Student: What surface does this nanobody cover on its target, an archaeal K Homology domain-containing protein?

Target: MIKTINMQVMRYINLFAKISKIPPKHCFLYNNTIIFVVPENKVSLAIGENGSNIKKISKILERKIKVVMQPNGVEDAEKFIATIIYPTEMKGVEIDGEHLIINAGSQNKAMLIGRNKVRLEEMKKIIKNYFGKELRIV

Starting nanobody: EVKLVESGGGLVQPGGSLRLSCAASGFSVRYNEMGWYRQTPGKQRDLVADINFRGSTNYGDSVKGRFTISRDNTKNTVYLQMNSLKPEDTAVYYCAAKIDALLGLTYWGQGTQVTVSS

Co-folded model of the target and the binder:
């Protein structure tokens, strides 16, 4: 299980780097979408003209793809999360001690939690890994 | 659905001022690069001003010091304040959004005419 997951992630990373010429810093799944993290100044290059690189990668992998910027600490958390969750919207992000709070509003909160809390658990792992914070959605 | 609606164009005398507005829906202006471009017949669209998610702005050389881009995140609206207008500012002005989550594609409004003439 762990080996198969690691080999699959490495395959995604290698394909992305081959096609976009930009090695991603990280790769993970959210909401049935493969998220590739690249330096802020490389996002447009990685995506390619009219999304050409991402369209090719998506066709080969038969999966939805997003490219997001590497955040530099919690000050970038709001933009980072906003890109990952699009088209779902949020009101903003607040940091309260060891908690990162997504202010969603009632309608968007259910969408961010997802069926069987799947999206909630995915985002909890992302927020912990990138910011060392415990996620709350209000 | 991503939608951009410009308003505020019109006829103005040289030296005058106009304020253009761009109301956005289907995404948040707060998290995305927003811009104003202008086009005269037979030419490519030229950058007038843009503002990124961090609030940093860029201006075309011919409008620096005269035009100001701003946004109101609560109204999801972007503005272009145009002062000291010149006849060469006559063009169709387009609002543009570059939405990272949508493959970084640029989305355009329908445009608003600005005419600077005596």
């Amino acid at each position: 299980m762990i080996k198969t997951i690691n080999m699959q992630v490495m395959r995604y990373i290698n394909l992305f780097a081959k096609i976009s010429k930009i090695p991603p810093k990280h790769c993970f799944l959210y909401n049935n979408t493969i998220i590739f993290v690249v330096p802020e100044n490389k996002v447009s290059l990685a995506i390619g003209e009219n999304g050409s690189n991402i369209k090719k990668i998506s066709k080969i992998l038969e999966r939805k793809i997003k490219v997001v910027m590497q955040p530099n600490g919690v000050e970038d958390a709001e933009k980072f999360i906003a890109t990952i969750i699009y088209p779902t919207e949020m009101k903003g992000v607040e940091i309260d001690g060891e908690h990162l709070i997504i202010n969603a509003g009632s309608q968007n909160k259910a969408m961010l939690i997802g069926r069987n809390k799947v999206r909630l658990e995915e985002m909890k792992k992302i927020i912990k890994n990138y910011f060392g914070k415990e996620l709350r959605i209000v | 659905e991503v939608k951009l609606v410009e308003s505020g164009g019109g006829l103005v005398q040289p030296g005058g001022s106009l304020r253009l507005s761009c109301a956005a829906s289907g995404f948040s202006v707060r998290y995305n690069e927003m811009g104003w471009y202008r086009q005269t017949p037979g030419k490519q669209r030229d950058l007038v001003a843009d503002i990124n998610f961090r609030g940093s702005t860029n201006y075309g050389d011919s409008v620096k010091g005269r035009f100001t881009i701003s946004r109101d995140n609560t109204k999801n609206t972007v503005y272009l304040q145009m002062n000291s207008l010149k006849p060469e500012d006559t063009a169709v002005y387009y609002c543009a959004a570059k939405i990272d989550a949508l493959l970084g594609l640029t989305y355009w409004g329908q445009g608003t005419q600005v005419t600077v003439s005596s």

Tutor: It covers helices and neighbouring strand and loop residues, mixing charged side chains with nonpolar ones. Every structure and outcome here is computed, not measured. Numbering is sequential along each chain, with no antibody scheme.

In the binder's CDR1, R30 pairs with target E78, Y31 lies against E78, K79 and A82, and G26 makes a backbone hydrogen bond to Y86. In CDR2, F53 rests on target E40, M69 and K79, while R54 pairs with E40 and D76. In CDR3, D100 pairs with target K79, A101 and L102 touch Y86, L103 meets I54 and K55, and L105 meets N50.

Student: What do F53W and L105E do in the first trial?

Tutor: Computed binding goes up, and this design becomes the current lead. W53 keeps the packing on target M69 and K79 and adds a hydrogen bond to E40, which a phenylalanine side chain cannot donate. E105 trades contact with target N50 for a salt bridge to K55. Either edit could account for the gain.

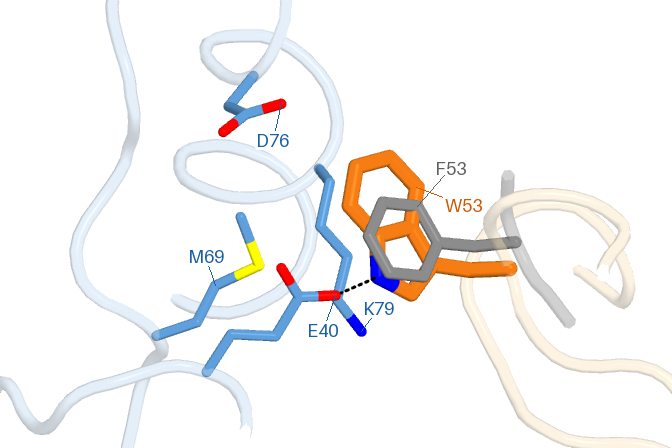
F53W beside target E40, M69, D76 and K79, with the old side chain gray, the new one orange and target residues blue. These views use one predicted model apiece and draw its polar contacts as dashes; the text follows the consensus of the predictions, so the two can differ.

Student: What about R30Y with R54N?

Tutor: The pair ranks far lower than the current lead and is dropped. The arginines form salt bridges with target E78, E40 and D76; with neutral replacements, the binder cannot be placed reliably. Lost charge pairing is a plausible cause.

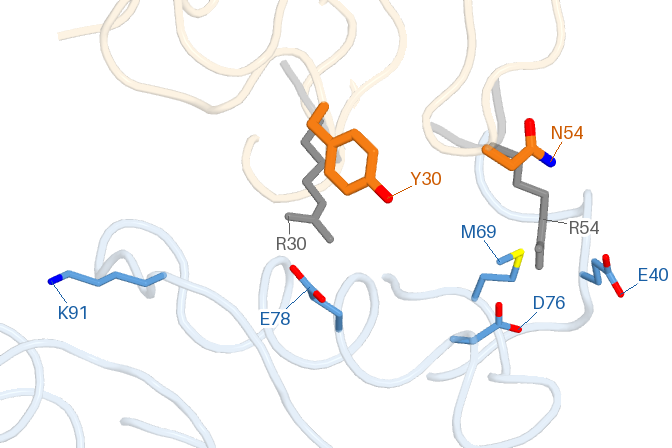
R30Y and R54N with target E40, M69, D76, E78 and K91.

Student: And S56I, in CDR2?

Tutor: It is predicted to be neutral, so S56 stays. Neither serine nor isoleucine makes a lasting contact with the target, which probably explains the indifference.

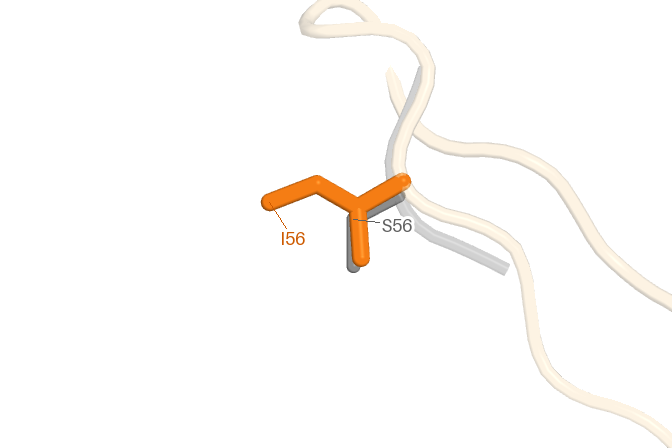
S56I, with no target residue near enough to draw.

Student: How does A101Y fare?

Tutor: Computed binding goes down, and A101 remains. The tyrosine keeps alanine's contact with target Y86 and reaches T83, while binder D100 gains contact with target V43. These added contacts do not explain the decline.

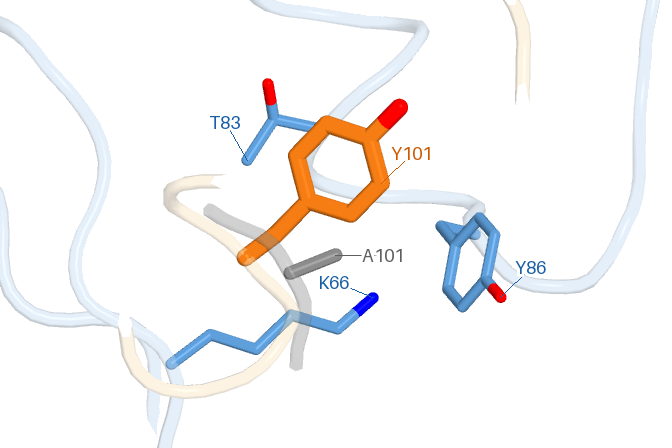
A101Y with target K66, T83 and Y86.

Student: What happens with R30V alone?

Tutor: That design is less likely to bind, by the model, and is set aside. Arginine's salt bridge to target E78 disappears, and the short, nonpolar valine finds no stable partner. As a single edit, it suggests that this position benefits from reach and positive charge.

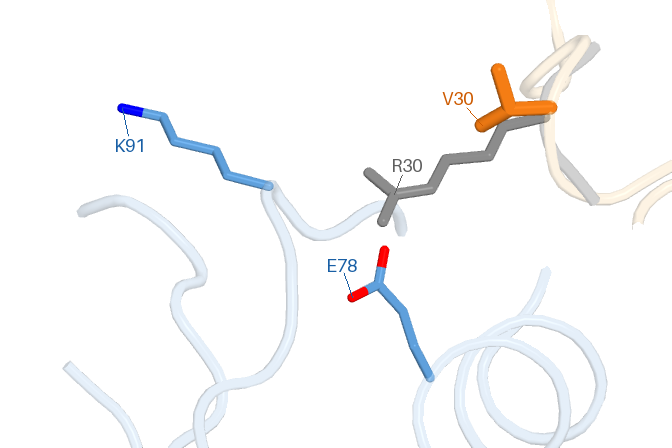
R30V with target E78 and K91.

Student: What comes of W53Q with A101M?

Tutor: Computed binding falls steeply, so neither is kept. In the current lead, W53 hydrogen-bonds to target E40 and covers M69 and K79, while A101 sits against Y86. The variant has no dependable bound arrangement. Losing the broad ring or enlarging residue 101 could each contribute.

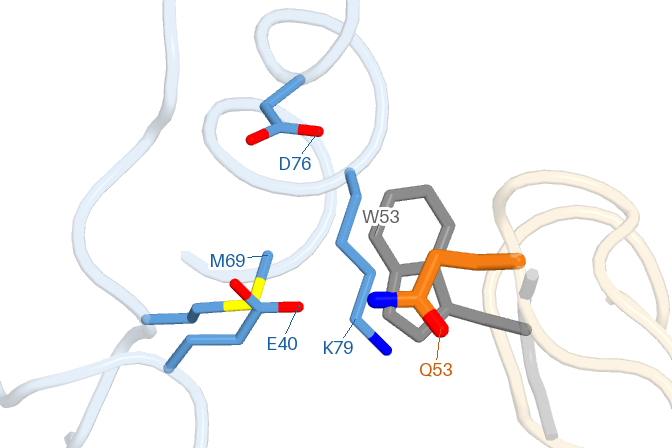
W53Q with target E40, M69, D76 and K79.

Student: And S28R, in CDR1?

Tutor: It is predicted to be beneficial and joins the current lead. Serine only grazes target E89, whereas the longer arginine lies against it. Their opposite charges may help, although no salt bridge appears.

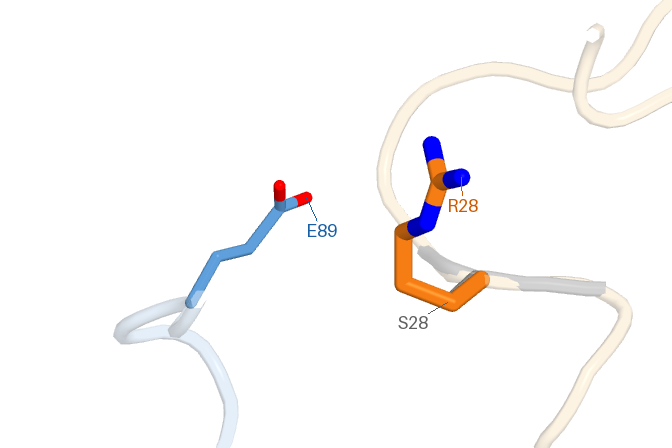
S28R with target E89.

Student: What does R28E do at that same position?

Tutor: It ranks lower, so R28 stays. Arginine's contact with target E89 gives way to two negative charges close together. Repulsion is the likely reason, and the comparison suggests that a longer side chain also needs a compatible charge.

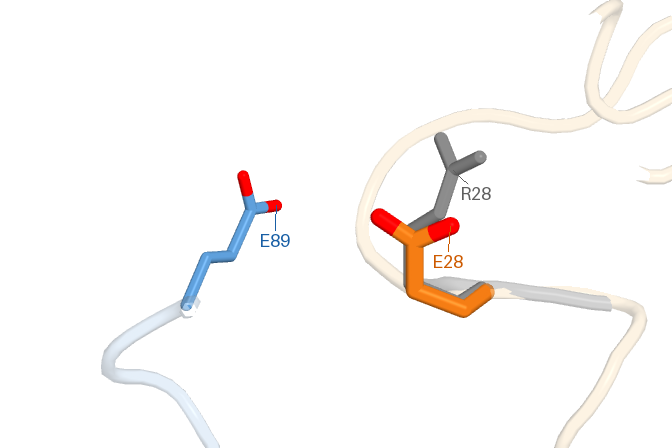
R28E with target E89.

Student: How about W53Y with R54Y?

Tutor: Together they are predicted to be strongly deleterious and are discarded. Y53 still touches target K79 but loses M69 and the hydrogen bond to E40. Y54 touches and hydrogen-bonds to target D76, but the salt bridges to E40 and D76 are gone. A neutral hydroxyl is probably a poor substitute for a positive charge between two acids, though the edits' effects cannot be separated.

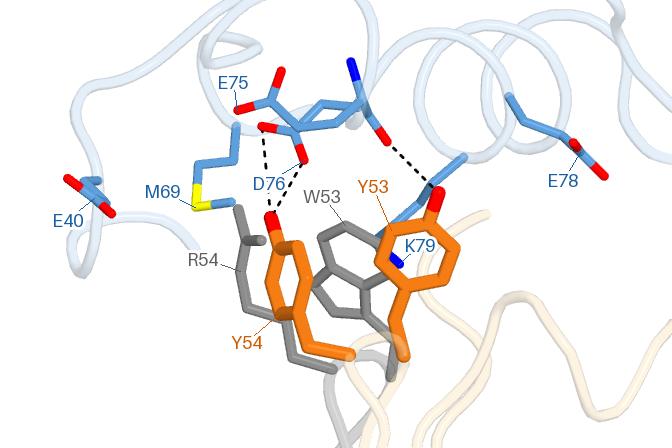
W53Y and R54Y with target E40, M69, E75, D76, E78 and K79.

Student: What follows from G26A with F27L?

Tutor: Computed binding goes down, leaving the current lead unchanged. A26 preserves the backbone hydrogen bond to target Y86. F27 brushes target Y86 and E89, while L27 brushes only E89, and binder D100 picks up target V43. Such small shifts offer no clear explanation. The loop's shape may depend on glycine's flexibility or phenylalanine's bulk, but that is conjecture.

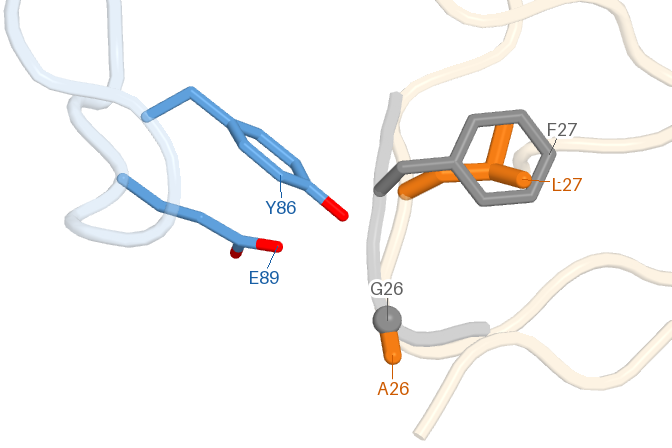
G26A and F27L with target Y86 and E89.

Student: And R30N with L103I?

Tutor: This design ranks lower and is not kept. N30 loses the salt bridge to target E78. I103 touches target G51 and K55 as well as I54, but binder E105 loses its salt bridge to K55. The loss at position 30 echoes R30V, although the CDR3 changes may also matter.

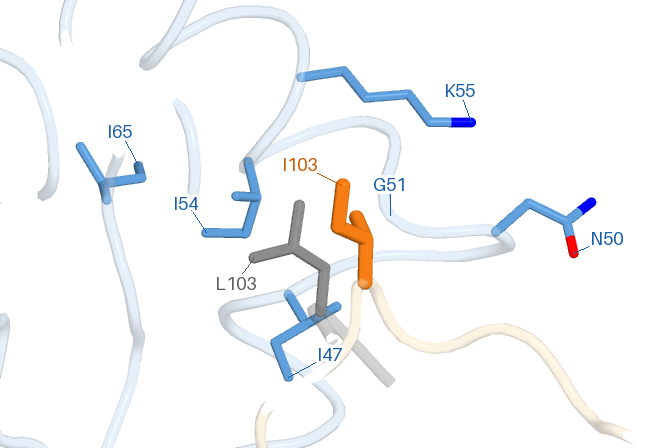
L103I with target I47, N50, G51, I54, K55 and I65.

Student: What does the trial of Y31D with D100A show?

Tutor: The variant is far less likely to bind, by the model, so the current lead stands. Y31 normally hydrogen-bonds to target E78 and lies across E78, K79 and A82, while D100 pairs with K79. After the edits, the binder's placement is uncertain. Swapping a ring for an acid beside target E78 could be costly, but this trial isolates neither edit.

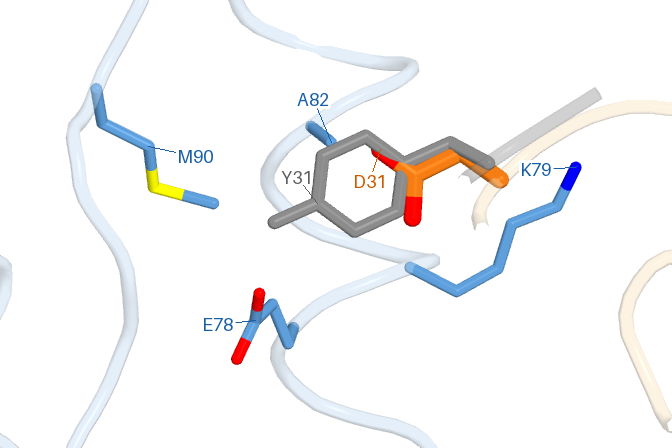
Y31D with target E78, K79, A82 and M90.

Student: What about W53Y with D100F?

Tutor: Computed binding drops sharply, and both are left behind. Y53 holds on to target M69 and K79 but lacks the hydrogen bond to E40. F100 replaces the K79 salt bridge with packing on those same residues, M69 and K79, so the rings may compete for space. Both trials containing W53Y lose the E40 bond, which hints that it matters.

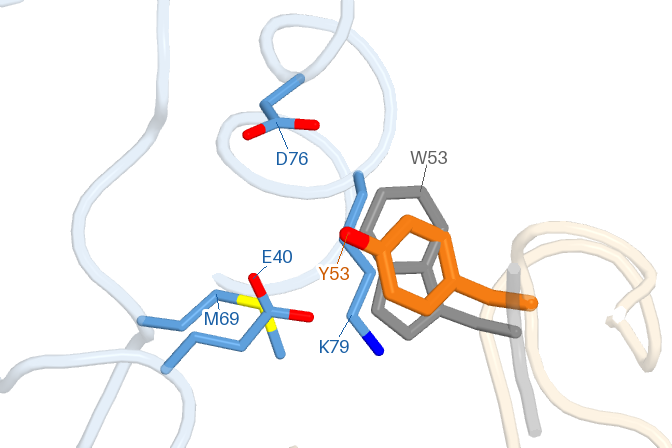
W53Y with target E40, M69, D76 and K79.

Student: And D100A with L103G?

Tutor: This pair ranks higher and enters the current lead. A100 gives up the salt bridge and only skims target V67, K79 and T83. G103 leaves target I54 and just grazes I47. Thinner contacts do not explain the gain; perhaps smaller residues let CDR3 settle more comfortably. Since D100A is tolerated here, Y31D becomes the likelier cause of the earlier fall.

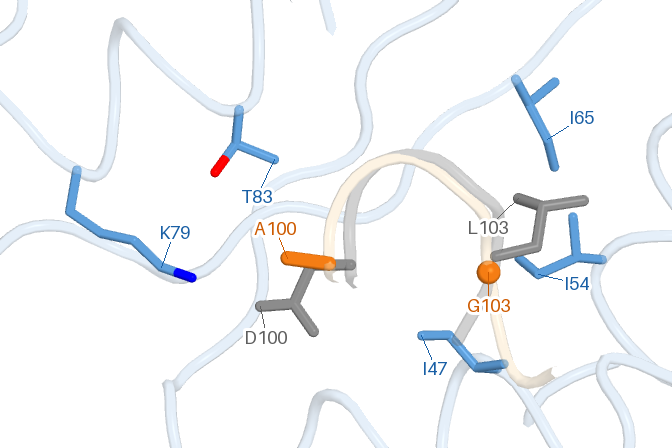
D100A and L103G with target I47, I54, I65, K79 and T83.

Student: How does R30H with R54N turn out?

Tutor: It is predicted to be strongly deleterious and is not adopted. The arginines that pair with target E78, E40 and D76 are gone, and no trustworthy binding geometry emerges. Histidine is mostly uncharged at neutral pH and asparagine has no charge, so lost attraction again fits.

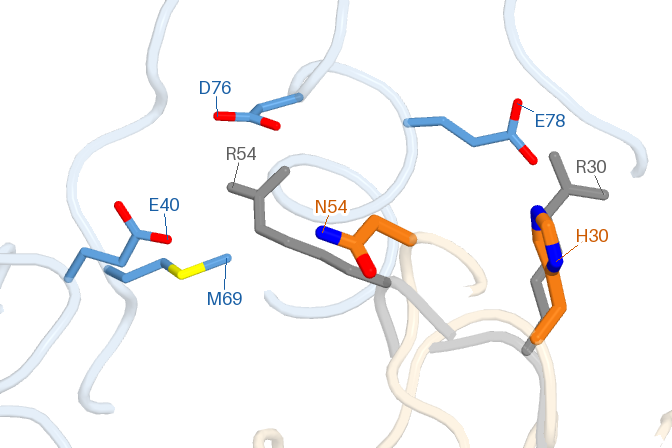
R30H and R54N with target E40, M69, D76 and E78.

Student: Which design is best overall?

Tutor: The one carrying S28R, F53W, D100A, L103G and L105E. It ranks far higher than the start, and its interface is predicted with confidence.

Final nanobody: EVKLVESGGGLVQPGGSLRLSCAASGFRVRYNEMGWYRQTPGKQRDLVADINWRGSTNYGDSVKGRFTISRDNTKNTVYLQMNSLKPEDTAVYYCAAKIAALGGETYWGQGTQVTVSS

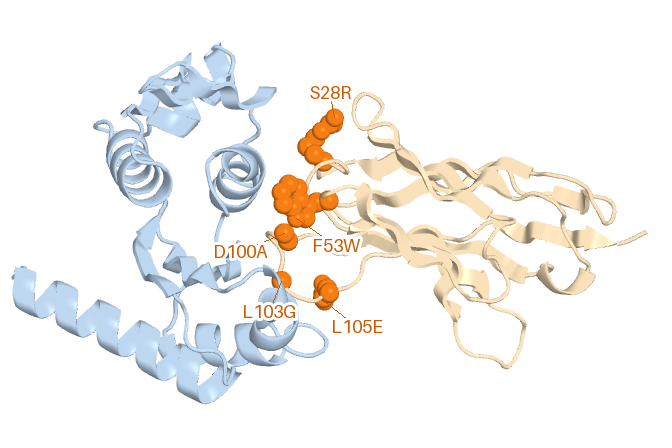
The final complex, with the target pale blue, the binder pale orange and side chains that differ from the start as orange spheres.

Student: So what does this target want from a binder?

Tutor: The predictions favor long, positive side chains facing its acids: binder R30 at target E78, and binder R54 at E40 and D76. They also favor aromatic rings that donate hydrogen bonds, with Y31 bonding to target E78 and W53 bonding to E40 while covering M69, D76 and K79. Around target Y86, the binder keeps the G26 backbone, a small A101 and a nonpolar L102.

Arginine is preferred at binder position 28, and E105 arrives in a beneficial pair, though neither is among the final design's main contacts. Small residues at 100 and 103 are favored together. The predictions argue against removing R30, alone or with R54, putting acids beside target E89 or probably E78, and placing tyrosine at 101. Every pair of edits that replaces W53 or R54 ranks far lower, and extra contacts alone do not ensure better computed binding.